# Mutating a nanobody against a clostridial DUF6075 protein

The target is a DUF6075 family protein from an unclassified Clostridium, possibly just one domain of it.

Target sequence: MKFLSKEHEERFNQCILKDRTASTDVERYALFYILSGSKDIWRKGVEKFYSFENQGILKSGLRIDLCTSSRASIKLAFNLYNGATIGKDISVMDIFTSLDTENKKLALTAIEYRVMGCK

Starting nanobody (VHH): QVQLQESGGGLVQPGGSLRLSCAASGRTISDYDGSWFRQAPGKEREFVATARRGSGRTFYADSVQGRFTVSRDNAKNTVYLQMNSLKPEDTAVYYCAISEDGGRIRPDGYWGQGTQVTVSS

Backbone model:
Amino acid sequence: MKFLSKEHEERFNQCILKDRTASTDVERYALFYILSGSKDIWRKGVEKFYSFENQGILKSGLRIDLCTSSRASIKLAFNLYNGATIGKDISVMDIFTSLDTENKKLALTAIEYRVMGCK
Amino acid sequence: QVQLQESGGGLVQPGGSLRLSCAASGRTISDYDGSWFRQAPGKEREFVATARRGSGRTFYADSVQGRFTVSRDNAKNTVYLQMNSLKPEDTAVYYCAISEDGGRIRPDGYWGQGTQVTVSS
Repeated sequence: MKFLSKEHEERFNQCILKDRTASTDVERYALFYILSGSKDIWRKGVEKFYSFENQGILKSGLRIDLCTSSRASIKLAFNLYNGATIGKDISVMDIFTSLDTENKKLALTAIEYRVMGCK
Repeated sequence: QVQLQESGGGLVQPGGSLRLSCAASGRTISDYDGSWFRQAPGKEREFVATARRGSGRTFYADSVQGRFTVSRDNAKNTVYLQMNSLKPEDTAVYYCAISEDGGRIRPDGYWGQGTQVTVSS
């Protein structure tokens, strides 16, 4: 995986360690890549979007105050995780027209890893 | 009203096979992950297997990897657990669950009443 910064990689590794994520778990790798790569999402707290207790996504996170780009990133992350189609405007074009440049980079990397299994 | 009905449990000898079924009503399982859990006497309920919605990717507990296969049939609205090479330690009540959260420890969703599997000589 190519990280946006050293800080992004450090945040990602915090999620992996806390979750005890297996190195073969592309679903959670792609999820944590997105959740750790956005400053807006990270400041809100990963626990708003993911339960470490249940090891599952939290749909209620989409109800908090998020900018358009962050909301689209979360919708994509949840879809990459288990196929969830939460809310409206979940098409590829809906998501990508809502993403800013940095979140587009996160999205493309996460999709590649999730689909191809590349590291 | 969502209902999950497990079936296919029973008594089987070590090395034998069983196929569990979990028929859902009130919801279309294509919108959910389908999971199996089990609880042996005096033990906590533990994860067995999950079949994800969409791609159908599967996950298994280490203790059943290679012996059990989870699958789904959306047309029959049913989740299956094929259990091969059964061992006495597989003896438990097996529970079906469906959920949207993709949880692997305690999915937040709907649960069946369970079906008994007993593996003994």

The site on the target includes the mostly loop segment from Phe52 to Lys59, the stretch from Tyr81 to Ala84, and a charged patch of Asp25, Glu27 and Arg28. Numbering is sequential along each chain and follows no antibody scheme.

All structures and effects here are computed from predictions of the interface, and none is measured. Each variant is compared with the parent sequence, the best design up to that point. Mutations are always in the nanobody, and the contact partners named belong to the target.

## 1. G102T

Gly102, in CDR3, hydrogen-bonds through its backbone to target Tyr81. What happens when it becomes threonine?

Result: G102T is expected to reduce affinity sharply, and no reliable complex is predicted. A branched side chain may not fit here, or the loop may need glycine's backbone freedom. The parent sequence stays.

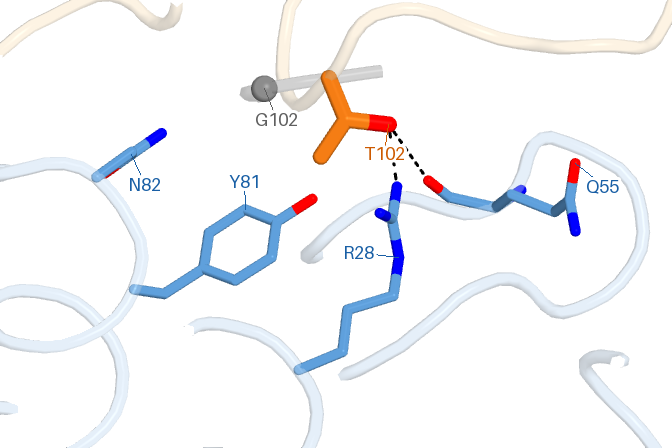
Close-up of G102T with target Arg28, Gln55, Tyr81 and Asn82, showing the old side chain in gray, the new one in orange and target residues in blue. Only one of the repeated predictions is pictured each time, with dashes for its possible hydrogen bonds; the text counts only contacts that most of the models share.

## 2. E100Y and G103Q

Glu100 forms a salt bridge with target Lys59 and a backbone hydrogen bond to Asn82, while Gly103 only grazes Asn54, Gln55 and Gly56. How do tyrosine and glutamine fare in their places?

Result: The variant is expected to reduce affinity greatly and is dropped. Its placement on the target is uncertain. Tyrosine cannot keep the charge pair and glutamine may crowd the loop, but their effects cannot be separated.

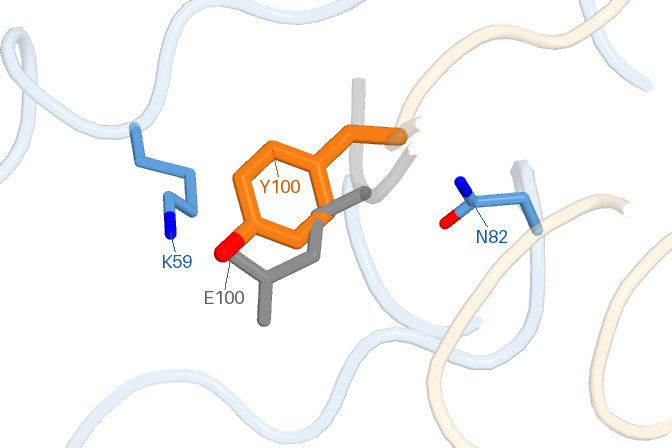
E100Y overlaid on the parent's pose, with target Lys59 and Asn82.

## 3. F59M and I105R

Phe59, in CDR2, rests against target Glu27. Ile105 lies against Asn54 and Gln55 and shares a backbone hydrogen bond with Asn54. What do methionine and arginine do here?

Result: Together they are expected to enhance affinity greatly, and the variant becomes the parent sequence. Both keep the old contacts, and Arg105 adds a hydrogen bond to the backbone of target Glu53. Nanobody residues 104 and 106 gain backbone bonds to the same loop, though Arg52 and Arg53 lose some contacts. Closer pairing of the loops may explain the gain, but neither mutation can be credited alone.

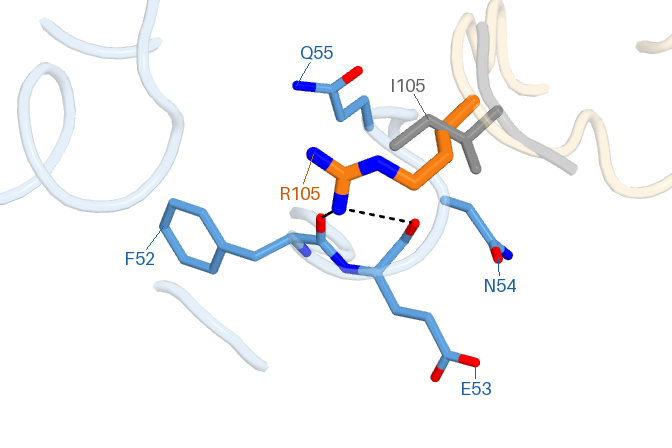
I105R beside target Phe52, Glu53, Asn54 and Gln55.

## 4. R53K and R105K

Arg53 now only brushes target Asn82, Gly83 and Ala84, while Arg105 contacts Glu53, Asn54 and Gln55. Can lysine stand in for both?

Result: The pair is expected to reduce affinity substantially, so both arginines stay. Lys53 settles against Gly83, and Lys105 still meets Asn54 and Gln55 but loses the bond to the Glu53 backbone. This suggests that arginine's hydrogen-bonding group offers more than charge, although either swap could be responsible.

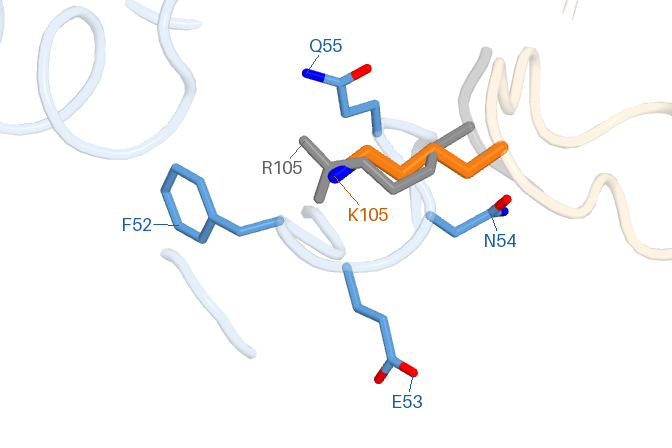
R105K with target Phe52, Glu53, Asn54 and Gln55.

## 5. E100Y and D108N

Glu100 pairs with target Lys59, and Asp108 hardly reaches Asn54. What follows from replacing both acids with neutral residues?

Result: This variant is also expected to reduce affinity by a wide margin and is set aside. Tyr100 keeps the backbone bond to Asn82 but only leans on Lys59, and Asn108 stays peripheral. Nanobody Arg106 loses its backbone pairing with Asn54. The missing salt bridge is a plausible cause, though not an isolated one.

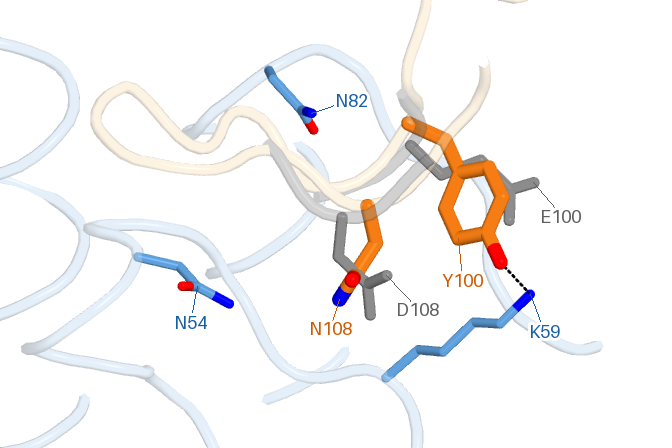
E100Y and D108N with target Asn54, Lys59 and Asn82.

## 6. D101N

Asp101 shares a backbone hydrogen bond with target Ile57. What does its neutral counterpart, asparagine, do?

Result: D101N is expected to reduce affinity and is not kept. Asn101 retains the bond and adds packing against Ile57, but nanobody Arg106 loses its backbone pairing with Asn54. The local contacts do not explain the decline.

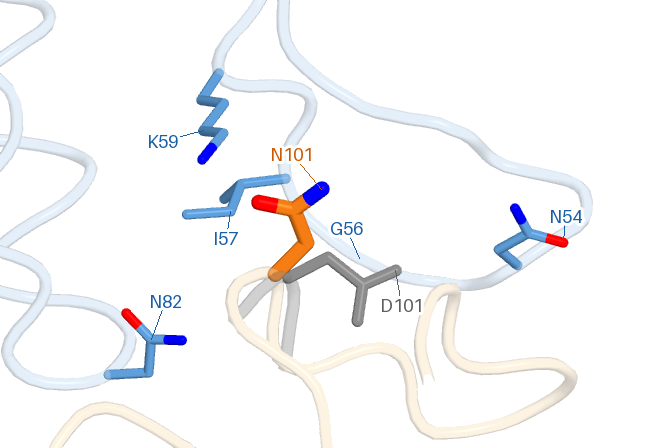
D101N among target Asn54, Gly56, Ile57, Lys59 and Asn82.

## 7. R104Y and R105Y

Arg104 forms a salt bridge with target Asp25, sits near the like-charged Arg28 and pairs with the backbone of Asn54 and Gln55. Arg105 bonds to the Glu53 and Asn54 backbone. How do two tyrosines compare?

Result: They are expected to reduce affinity severely, and the parent sequence stands. No dependable binding mode emerges. Two adjacent rings may be hard to fit where the chains run backbone to backbone.

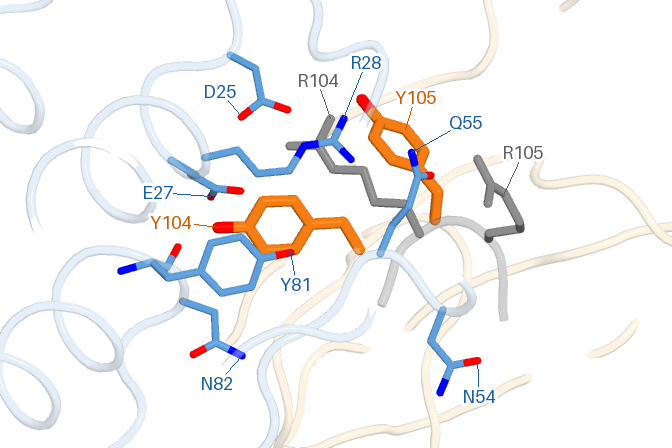
R104Y and R105Y overlaid on the parent's pose, with target Asp25, Arg28, Asn54 and Gln55.

## 8. R104T

Arg104 is attracted by target Asp25 but lies close to the positive Arg28. What if it alone becomes threonine?

Result: R104T is expected to enhance affinity and is carried forward. Thr104 gives up the salt bridge, but hydrogen-bonds to and rests against Arg28 while keeping both backbone bonds. Nanobody Arg52 regains its bond to Tyr81, although it now lies near Arg28 itself. A small hydroxyl side chain probably suits Arg28 better than a second positive charge does.

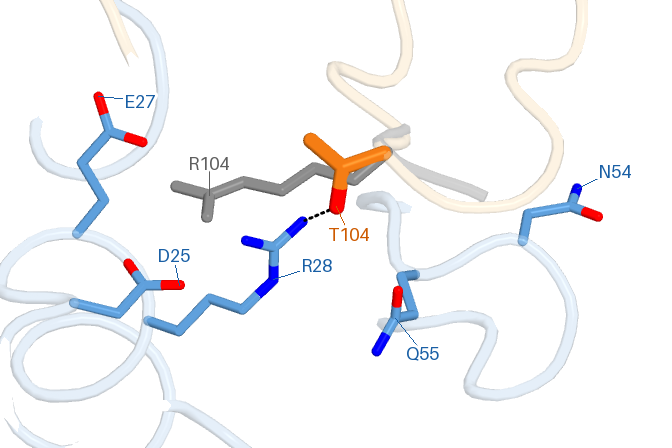
R104T with target Asp25, Glu27, Arg28, Asn54 and Gln55.

## 9. R53Q and D101N

Arg53 now lies against target Asn82 and Gly83. Asp101 touches Gly56 and Ile57 and bonds to the Ile57 backbone. What happens when both become amides?

Result: The combination is expected to enhance affinity, making it the new parent sequence. Gln53 contacts Asn82 and Ala84, and Asn101 adds a hydrogen bond to the Lys59 backbone, which its amide can donate. Nanobody Gly54 and Arg105 gain bonds to the backbone of Asn82 and Asp19 respectively, while Glu100 loses its salt bridge. Since D101N alone was unfavorable earlier, either R53Q supplies the gain or the value of Asn101 depends on its surroundings.

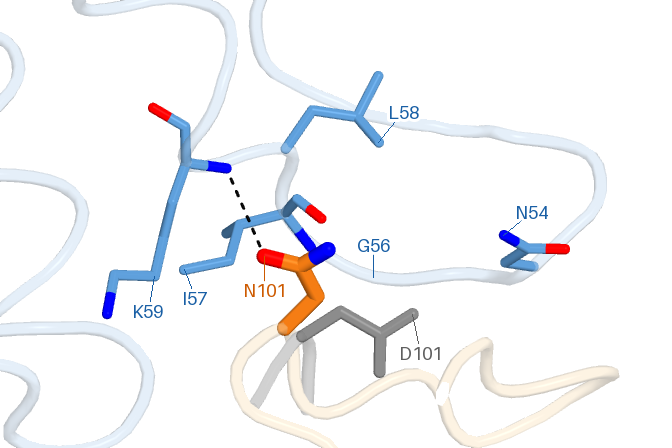
D101N with target Asn54, Gly56, Ile57, Leu58 and Lys59.

## 10. R57L and R106K

Arg57 forms a salt bridge with target Glu27 but lies near Arg114. Arg106 has a salt bridge to Glu53 and a backbone bond to Asn54. How do leucine and lysine fare?

Result: The two are expected to enhance affinity, and both join the parent sequence. Neither salt bridge survives. Leu57 makes only glancing contact, while Lys106 keeps the backbone bond and rests on Asn54. Relief of repulsion from Arg114 may contribute, but the contacts give no firm explanation.

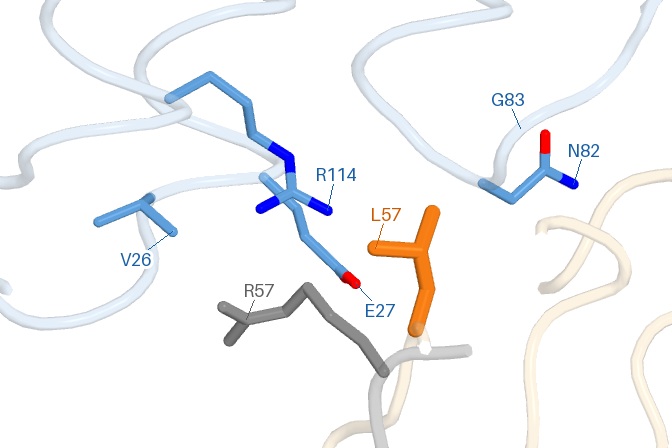
R57L with target Val26, Glu27, Asn82, Gly83 and Arg114.

## 11. G54Y and R105Y

Nanobody Gly54 pairs with the backbone of target Asn82. Arg105 now bonds to the backbone of Asp19, Phe52 and Asn54. What does tyrosine do at both positions?

Result: This pair is expected to reduce affinity heavily and is discarded. The complex cannot be modelled with confidence. A ring at 54 may obstruct the close approach to Asn82, and tyrosine cannot reproduce arginine's multiple hydrogen bonds.

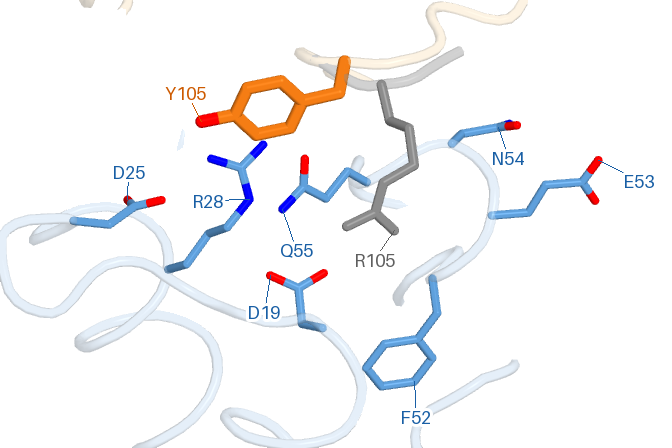
R105Y overlaid on the parent's pose, with target Asp19, Phe52, Glu53, Asn54 and Gln55.

## 12. Q53G and K106R

Gln53 covers target Asn82 and Ala84, and Lys106 lies along Asn54. What comes of glycine at 53 with arginine restored at 106?

Result: The variant is expected to reduce affinity markedly, so the parent sequence remains. No trustworthy pose is found. Earlier designs accommodated Arg106, which makes the lost Gln53 packing a suspect, though both mutations may matter.

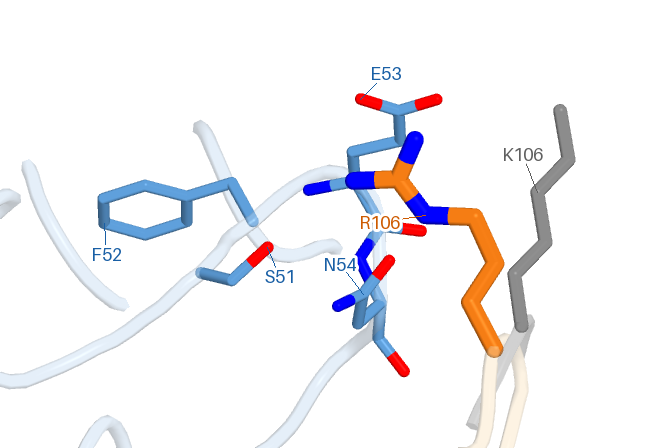
K106R overlaid on the parent's pose, with target Ser51, Phe52, Glu53 and Asn54.

## 13. N101D and T104I

Asn101 contacts target Ile57 and the Lys59 backbone, and Thr104 hydrogen-bonds to Arg28 and Gln55. How do the similarly shaped aspartate and isoleucine compare?

Result: These mutations are expected to reduce affinity considerably and are not retained. Asp101 keeps only its backbone bond to Ile57. Ile104 packs against Arg28 and Gln55 but hydrogen-bonds to neither. Nanobody Arg52, Glu100 and Lys106 also lose bonds. Similar shape apparently cannot replace the amide and hydroxyl together.

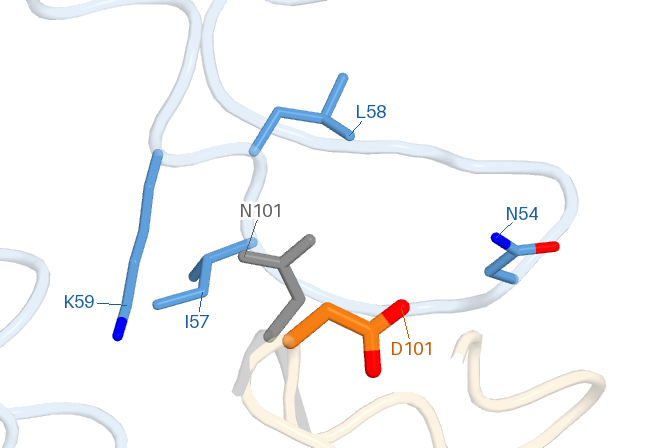
N101D with target Asn54, Ile57, Leu58 and Lys59.

## 14. N101E

Asn101 lies against target Ile57 and bonds to the backbone of Ile57 and Lys59. What does glutamate do there?

Result: N101E is expected to reduce affinity steeply, and asparagine stays. The prediction yields no convincing complex. Glutamate cannot donate a side-chain hydrogen bond, and since aspartate was accommodated, its extra length probably matters too.

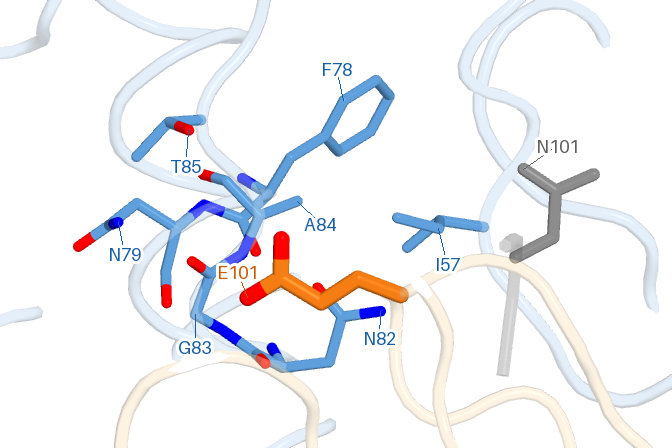
N101E overlaid on the parent's pose, with target Ile57, Phe78, Asn79 and Asn82.

## 15. D33G and D108L

Asp33, in CDR1, touches and hydrogen-bonds to target Asn82, while Asp108 only skims Asn54. What happens with glycine and leucine?

Result: The pair is expected to reduce affinity strongly and is abandoned. The nanobody's position becomes uncertain. Glycine removes a direct partner of Asn82, the more obvious cause, but Leu108 could also disturb CDR3.

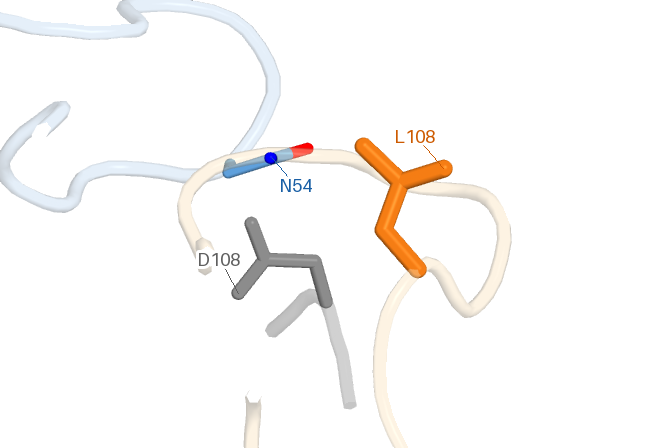
D108L overlaid on the parent's pose, with target Asn54.

## 16. M59F and K106R

Met59 rests on target Glu27, and Lys106 pairs with Asn54. What if both return to their starting residues?

Result: The double reversion is expected to reduce affinity greatly, leaving the parent sequence unchanged. No reliable pose results. Both residues contacted the target in the starting design, so their fit probably depends on the mutations made since.

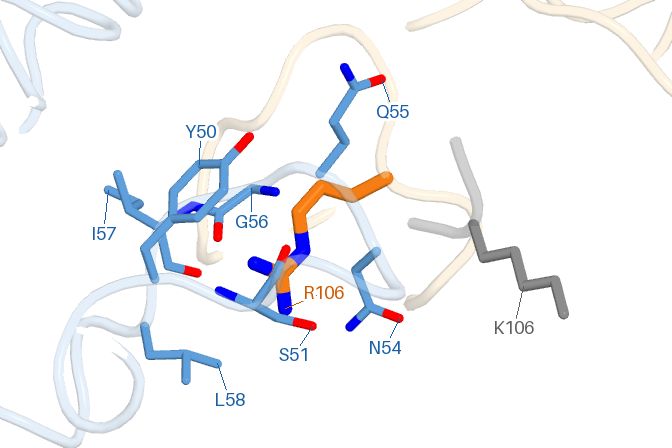
K106R overlaid on the parent's pose, with target Tyr50, Ser51, Asn54 and Gln55.

## 17. G54R and G103D

Nanobody Gly54 bonds to the backbone of target Asn82, and Gly103 lightly touches Asn54, Gln55, Gly56 and Tyr81. How do charged side chains fare at these positions?

Result: They are expected to reduce affinity sharply and are not adopted. No confident complex is obtained. One or both positions may lack room for a side chain or need glycine's flexibility.

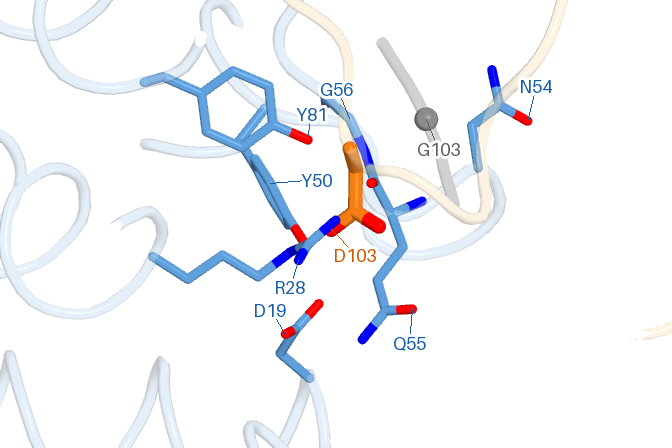
G103D overlaid on the parent's pose, with target Asn54, Gln55, Gly56 and Tyr81.

## The resulting design

The best design is variant 10, which carries R53Q, R57L, F59M, D101N, R104T, I105R and R106K. It has a confidently predicted interface and is expected to bind far more tightly than the starting nanobody.

Final sequence: QVQLQESGGGLVQPGGSLRLSCAASGRTISDYDGSWFRQAPGKEREFVATARQGSGLTMYADSVQGRFTVSRDNAKNTVYLQMNSLKPEDTAVYYCAISENGGTRKPDGYWGQGTQVTVSS

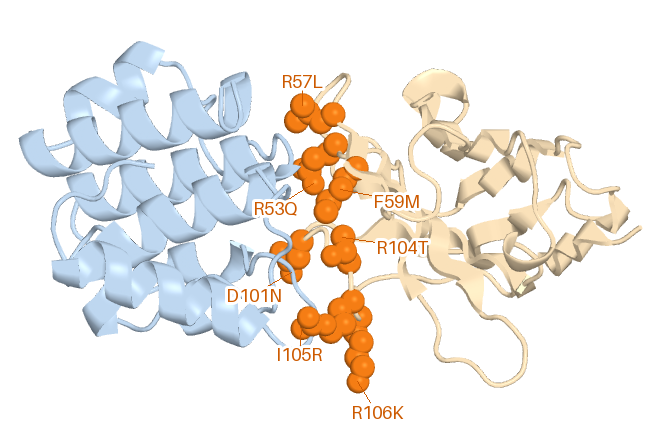
The whole final complex, with the target in pale blue, the nanobody in pale orange and the side chains that differ from the start as orange spheres.

## What this target wants from a binder

The predictions favor a CDR3 that pairs its backbone with target Asn54, Gln55 and Ile57, supported by side chains that hydrogen-bond. Threonine at 104 suits Arg28, arginine at 105 reaches exposed target backbone, and asparagine at 101 can bond to the Lys59 backbone, though its benefit is not shown in isolation. Glutamate at 100 complements the charge of Lys59, a salt bridge that is present again in the final design.

Target Tyr81 and Asn82 form a second anchor, held by nanobody Asp33, Arg52, Gln53, Gly54 and Gly102. Arg52 and Met59 meet Glu27. Met59, Leu57 and Lys106 are favored, but only as parts of paired changes.

The predictions argue against replacing Gly102 with threonine or Asn101 with glutamate. On evidence from paired mutations, they also disfavor large side chains at 54 and 103, and tyrosine at 100, 104 or 105. Salt bridges alone are a poor guide here: giving them up accompanied predicted gains when the arginine involved also lay near target Arg28 or Arg114.